# A nanobody against a MerR family regulator

Our target is a MerR family transcriptional regulator from Kitasatospora phosalacinea.

Target sequence: MREIKPEPPPEGLTIAEAAEWTGVSVHTLRYYERAGLVVTGIDRTPGGRRRYHHRDLRWIDVCTRLRATGMPIRTLRRYADLVAAGVGNEPERLALLESHRAEVAERLAELGAHLAAIDHKVTTYRARLAEGSAEGLWAPAPLEAPPEAPVDEPLNKP

Starting nanobody, numbered sequentially along the chain: EVQLVESGGGTVQPGGSLRLSCEVSGTGFIFLTSGWDRQAPGKQRELVATIDRNGLITYADSVKGRFAISRDKDKNTVYLEMNNLKPEDTAVYYCDVGYRYPGSFPAEESWGQGTQVTVSS

Co-folded model of the target and the binder:
Amino acid sequence: MREIKPEPPPEGLTIAEAAEWTGVSVHTLRYYERAGLVVTGIDRTPGGRRRYHHRDLRWIDVCTRLRATGMPIRTLRRYADLVAAGVGNEPERLALLESHRAEVAERLAELGAHLAAIDHKVTTYRARLAEGSAEGLWAPAPLEAPPEAPVDEPLNKP
Amino acid sequence: EVQLVESGGGTVQPGGSLRLSCEVSGTGFIFLTSGWDRQAPGKQRELVATIDRNGLITYADSVKGRFAISRDKDKNTVYLEMNNLKPEDTAVYYCDVGYRYPGSFPAEESWGQGTQVTVSS
Repeated sequence: MREIKPEPPPEGLTIAEAAEWTGVSVHTLRYYERAGLVVTGIDRTPGGRRRYHHRDLRWIDVCTRLRATGMPIRTLRRYADLVAAGVGNEPERLALLESHRAEVAERLAELGAHLAAIDHKVTTYRARLAEGSAEGLWAPAPLEAPPEAPVDEPLNKP
Repeated sequence: EVQLVESGGGTVQPGGSLRLSCEVSGTGFIFLTSGWDRQAPGKQRELVATIDRNGLITYADSVKGRFAISRDKDKNTVYLEMNNLKPEDTAVYYCDVGYRYPGSFPAEESWGQGTQVTVSS
């Protein structure tokens, strides 16, 4: 849970300060802008320096959170375009988010299945080691490993 | 590695039609999304159309009703049918694909080299 970020000053933040506020690198901020994701419009000083206001920073945080879920850049760009177009297209935004939710749910299920498989192996080995019967565990071809090179100091290295 | 080959560009008269193709090659990846951008001289790159793995399709307002995106899963190819072409559709059209590998969390992207579409009298 992300809490309590200070509100930026009225003149906005530099790109370095915005990177600190949002928790992403300066490189990422420039990439987001180049990719067309920063639809709030970044102000510039007369000298051309970027100034990030609170609305920009909150939007960048939304982009960052969506990317962290594995959302493809193309999908996020479309979402950003819909937000920039203004009110009235909320159902289309929802459809994009629902489609991505389905993908995230599938990835969660994949990881869950992998964890269950590993938990089963761990539980089996722990029980067999505790009772001294681990020697009977699966080892159908203990000599199928490639011939180990005679490592000059296999036991002498960390 | 996922690689893209775009084709189907060319020169047509106003009102004409073209079909762009984006052939996606590579093994072991999971397709997430693909689509077409375009960039006219002196203009910013514009998102034209998107299709995702669930069949959700979106279009830029400027091309709705004239362009149709589709995907052939057997050929691993994404198409853009462009009808009733106008001079303002003149641009280099770029395909991209968003994908991931099983067990990998971040989405990855690959871009094509672009194909020129010119609509002129």

Every structure and binding effect here is predicted by computation, and none has been measured in a laboratory.

## The CDR loops and the target's helices

If we give the binder L32M, it is predicted to bind the target far worse. In CDR1, L32 rests against the target's P72 and E103. Methionine is longer and more flexible and may fit there less neatly, but the mutant has no reliable pose to tell us.

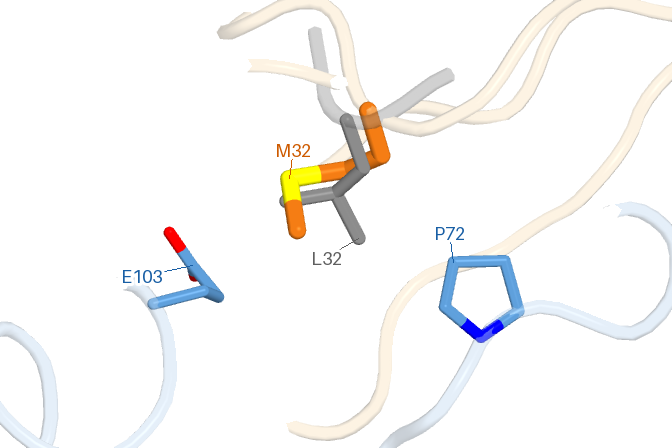
L32M laid onto the earlier pose near P72 and E103, with the old side chain gray, the new one orange and target residues blue. Throughout, dashed lines are the polar contacts of just the one model drawn; the text goes by what most predictions agree on, which may be fewer bonds.

With R53F+L56E+D96S in place, predicted binding is much weaker than for the best design so far, still our starting sequence. The binder's R53 forms salt bridges with the target's E103 and E106, L56 lies against target A95 and L96, and D96 pairs with target R74. The replacements remove charged partners and put an acid on a greasy patch. No dependable pose emerges, and we cannot apportion the blame.

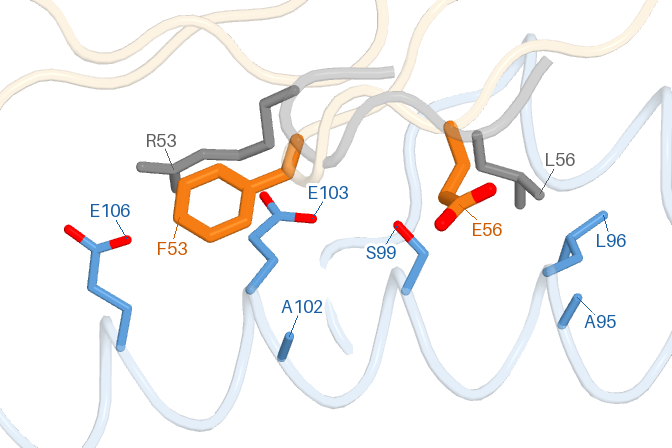
R53F and L56E with target A95, L96, S99, A102, E103 and E106.

Now the binder is changed by T33V, and the prediction is enhanced binding. Valine keeps threonine's contacts with the target's P72 and R74, while the binder's T58 gains a hydrogen bond to target R78. Swapping a hydroxyl for a methyl plausibly suits the nonpolar proline ring. We carry V33 forward.

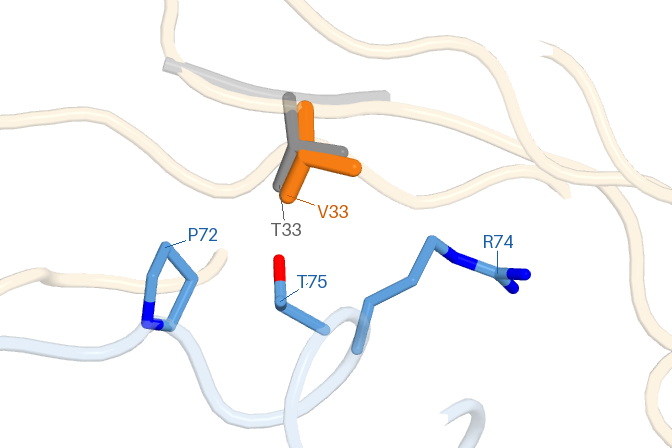
T33V beside target P72, R74 and T75.

Once we adopt N54D+L56F+A107G, the binder is expected to hold the target far more loosely. Beforehand, N54 hydrogen-bonds to target S99, L56 covers target A95 and L96, and A107 touches target P72. Afterward, the complex cannot be modelled with confidence. An acid near the target's glutamates, a bulky ring or a lost methyl could each contribute.

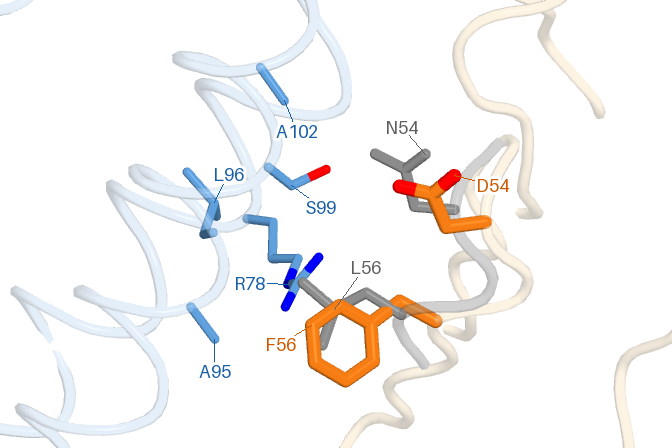
L56F and N54D with target R78, A95, L96, S99 and A102.

For D52T+R100Y, predicted affinity declines. Threonine preserves the hydrogen bond from binder position 52 to target S99. In CDR3, tyrosine still lies against target R107 and hydrogen-bonds to E110, but R100's salt bridges to E103 and E110 are gone. Those may be worth more than relief from the positive charge of nearby R107.

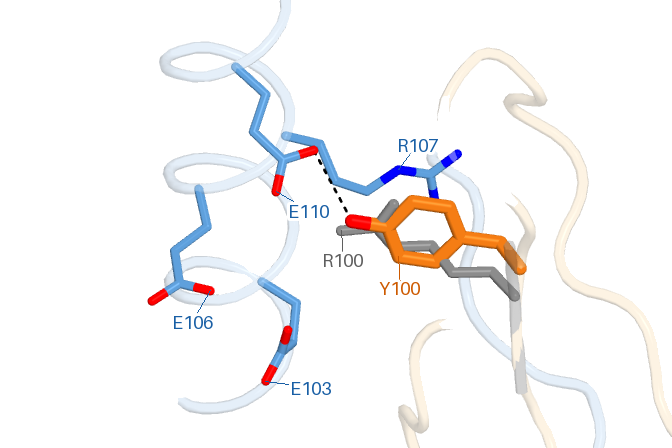
R100Y among target E103, E106, R107 and E110.

Give the binder S104W, and it is expected to bind much worse. S104 has no lasting contact, and tryptophan only grazes target R107. Meanwhile, the binder's F105 loses target T69, E109 loses I73, and T58 loses its hydrogen bond to R78. The large ring seems to disturb CDR3 while offering little in return.

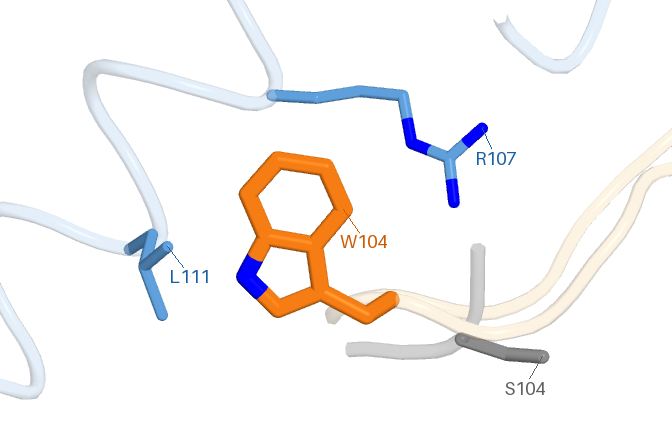
S104W near target R107 and L111.

## Around the target's P72 and R74

With D96F+F105N+E109K, modelled binding is far weaker than for the best design so far. D96 pairs with target R74, F105 lies across target A68, T69, G70 and R107, and E109 touches target I73. This mutant gives up a salt bridge and a broad aromatic contact and reverses a charge, all together, and it finds no convincing pose.

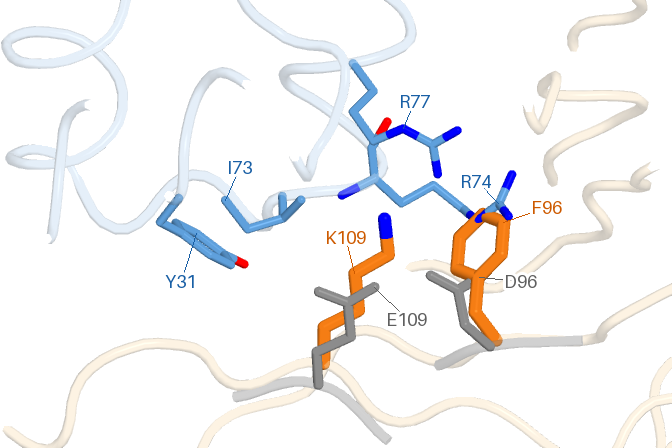
E109K and D96F laid onto the earlier pose, with target Y31, I73, R74 and R77.

Next we change the binder by V33M+G35D, and computed binding is severely impaired. V33 sits against the target's P72 and R74, and G35 just brushes R74. An acid beside an arginine sounds attractive, but both replacements need more room. Crowding is only a guess, because the resulting pose is uncertain.

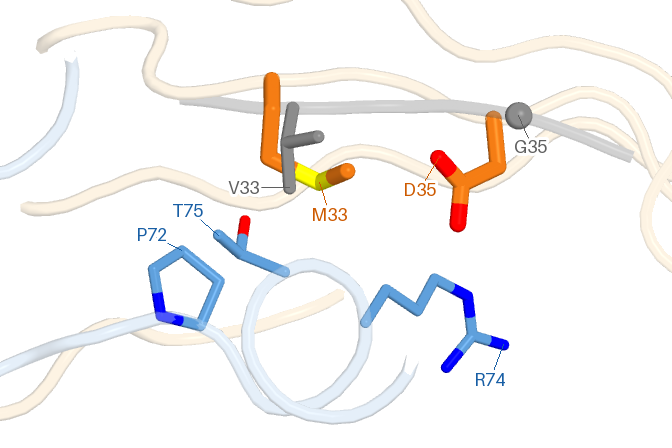
V33M and G35D beside target P72, R74 and T75.

## CDR2 and the helix carrying S99

With T50S+R53K+N54Y adopted, the binder is predicted to grip the target more tightly. S50 keeps the hydrogen bond to target R74, and K53 keeps the salt bridges to target E103 and E106. Where N54 simply hydrogen-bonded to target S99, Y54 stretches along S99, A102, E103 and E106, hydrogen-bonding to E106 and to the backbone of A102 and E103.

That broader coverage is the likeliest explanation, although tyrosine is not tested alone. The binder's T58 loses its hydrogen bond to target R78, yet all three replacements go forward.

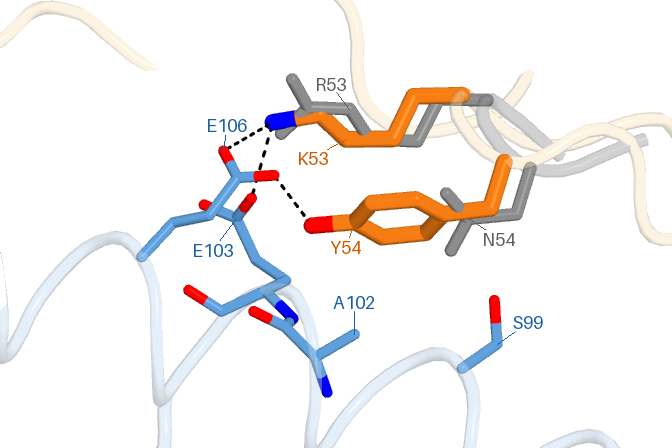
N54Y and R53K with target S99, A102, E103 and E106.

For Y54F+D96P+G98S, the computed affinity falls. Phenylalanine covers the same stretch of target helix without tyrosine's hydrogen bonds. Proline gives up the salt bridge to target R74, and S98 makes closer contact with target P72. The binder's E109 also loses its salt bridge to target R67, so we cannot isolate the value of the tyrosine hydroxyl.

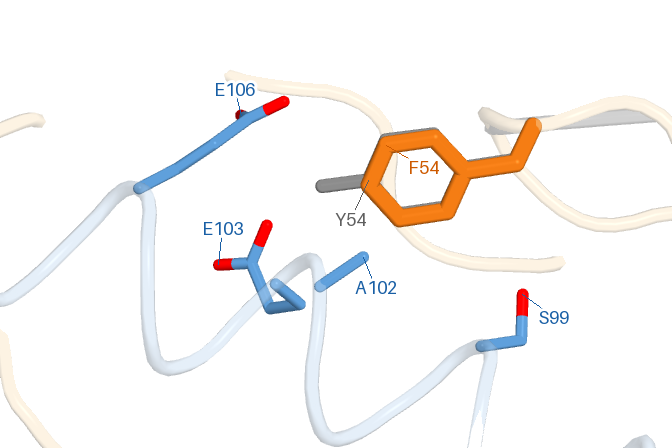
Y54F along target S99, A102, E103 and E106.

If the binder receives D96E+R100I, it is predicted to bind worse. The longer E96 forms salt bridges with both R74 and R77 of the target. But I100 makes no sustained contact, abandoning target E103, R107 and E110, and the binder's E109 lets go of target R67. As with R100Y, a setback accompanies the loss of this arginine, and it may mask a benefit from E96.

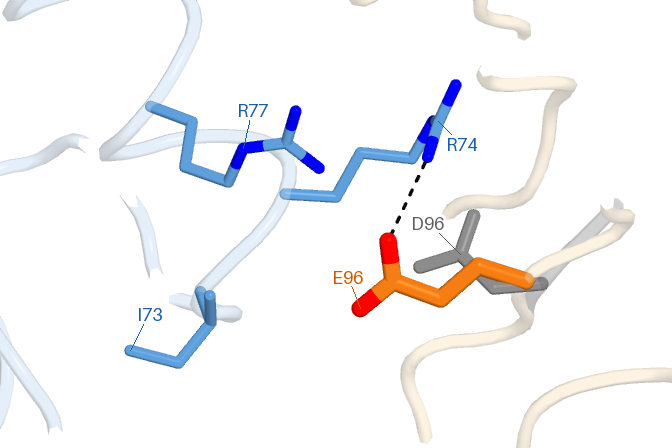
D96E near target I73, R74 and R77.

With D52R+T58Y in place, predicted binding is much weaker than for the best design so far. Y58 adds a hydrogen bond to its contact with target R78. R52, however, loses aspartate's bond to target S99 and only skims T75, L96 and S99. The binder's Y54 and L56 also lose contact with target S99 and L96, respectively, suggesting that the larger side chains unseat CDR2.

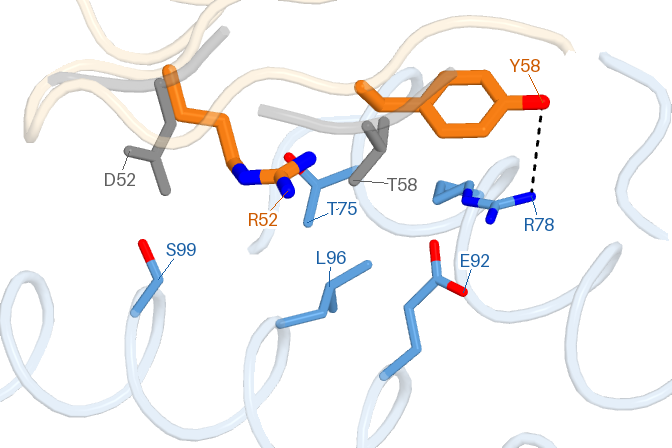
D52R and T58Y with target T75, R78, E92, L96 and S99.

We change the binder by Y54S+D96T, and the expected result is impaired binding. Serine offers a hydrogen bond to target S99 in place of tyrosine's broad contact. Threonine reduces the salt bridge with target R74 to a hydrogen bond. Both sites stay engaged, but probably less effectively.

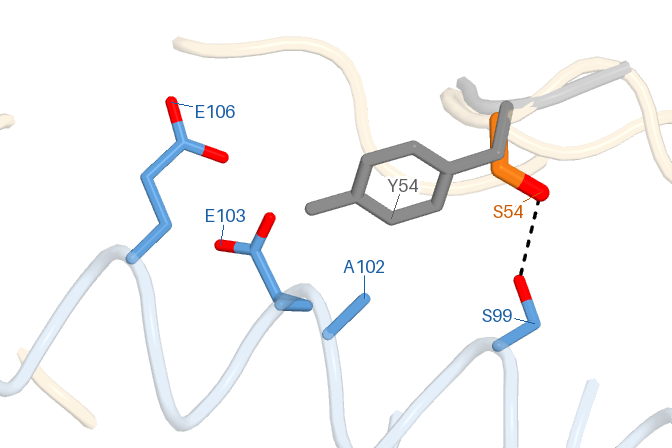
Y54S beside target S99, A102, E103 and E106.

## The patch by A95 and its surroundings

Once L56P+Y59H is adopted, the modelled binder holds on more loosely. Proline hardly reaches target A95 and S99, whereas leucine lay against A95 and L96. H59 loses tyrosine's faint contact with target R78. Uncovering the hydrophobic patch looks like the larger cost.

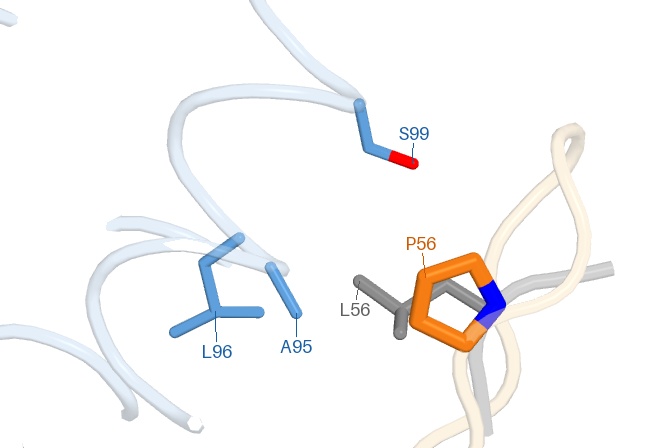
L56P near target A95, L96 and S99.

For I30K+L56I, predicted affinity drops. K30 turns a glancing contact with target E110 into a salt bridge. But I56 leaves target A95 and L96 and merely brushes S99, and the binder's Y54 loses some contact with target E103. Isoleucine branches closer to the backbone than leucine, so shape may matter here as well as hydrophobicity.

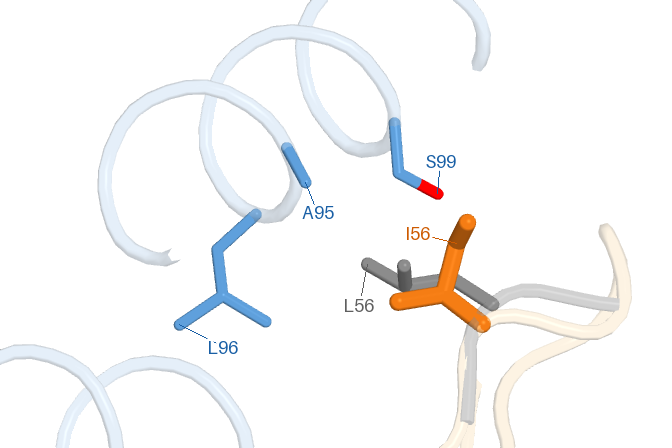
L56I near target A95, L96 and S99.

Give the binder V33L+S34Q+Y54N, and it is expected to bind far worse. The replacements enlarge V33, beside target P72 and R74, and S34, which grazes R74, while removing tyrosine's reach along the target helix. No trustworthy pose results. Earlier designs dock well with N54, so we might suspect crowding in CDR1.

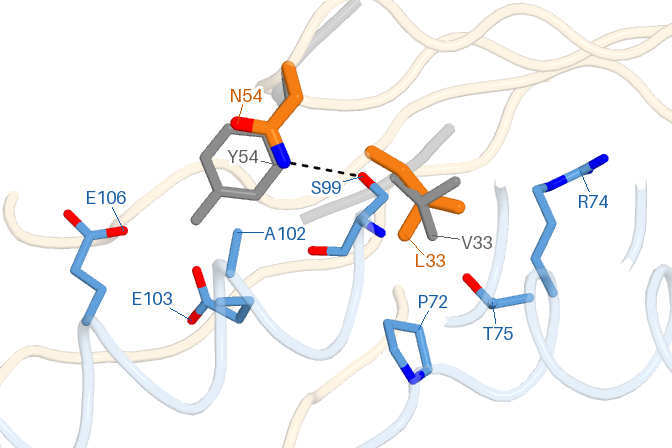
Y54N and V33L with target P72, R74, T75, S99, A102, E103 and E106.

With T58S+A107K in place, predicted binding is stronger than for the best design so far. S58 still meets target R78, while K107 gives up alanine's contact with target P72 and finds no steady partner.

Elsewhere, the binder's W36 backbone gains a hydrogen bond to target R74, R100 settles against target E103, and P106 meets target G70. F105 loses its backbone bond to target R107, and binder E108 now holds the target's R67 and I73 in place of E109. CDR3 appears to rearrange, though the new side chains' own contacts do not explain the gain. We keep both replacements.

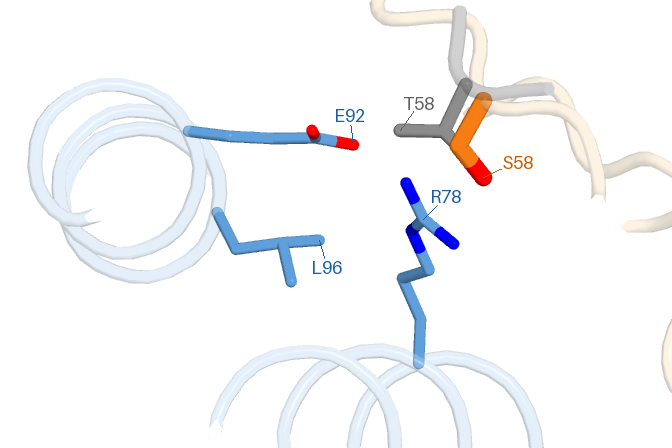
T58S with target R78, E92 and L96.

## What this target wants

The best design overall carries T33V+T50S+R53K+N54Y+T58S+A107K. It is predicted to bind far better than the start, with a confidently modelled interface.

Final sequence: EVQLVESGGGTVQPGGSLRLSCEVSGTGFIFLVSGWDRQAPGKQRELVASIDKYGLISYADSVKGRFAISRDKDKNTVYLEMNNLKPEDTAVYYCDVGYRYPGSFPKEESWGQGTQVTVSS

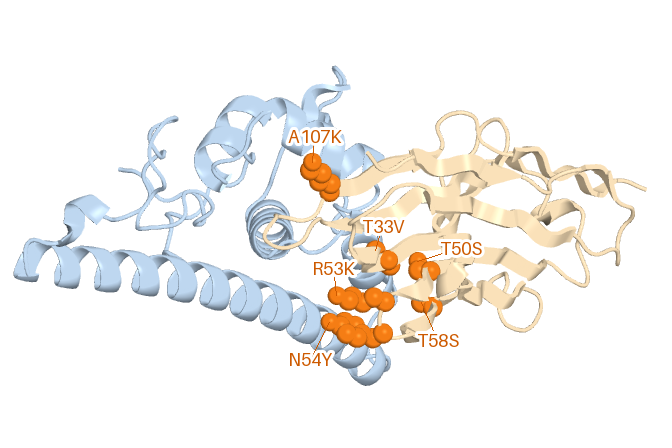
The whole final complex, with the target pale blue, the binder pale orange and side chains that differ from the start as orange spheres.

The predictions favor matching charges on both sides of the site. The target's R74 is surrounded by the binder's acidic D37 and D96, the hydroxyl of S50 and several backbone groups, with D37 also reaching target R77. The target's E103, E106 and E110 call for positive side chains, here K53 and R100, and its R67 pairs with an acid in CDR3.

They also favor closely fitted shapes on the binder: L32 and V33 against target P72, L56 on target A95 and L96, F105 across target A68 to G70, and tyrosine at 54, offering the helix both a ring and a hydroxyl. Small polar residues at 52 and 58 suit target S99 and R78.

The predictions argue against methionine at binder position 32 and tryptophan at 104. Less directly, since these replacements come in combination, they discourage enlarging positions 33 to 35, reshaping L56, or removing the charge at 96 or 100. A new salt bridge or hydrogen bond is no assurance of better predicted binding when established contacts are lost along with it.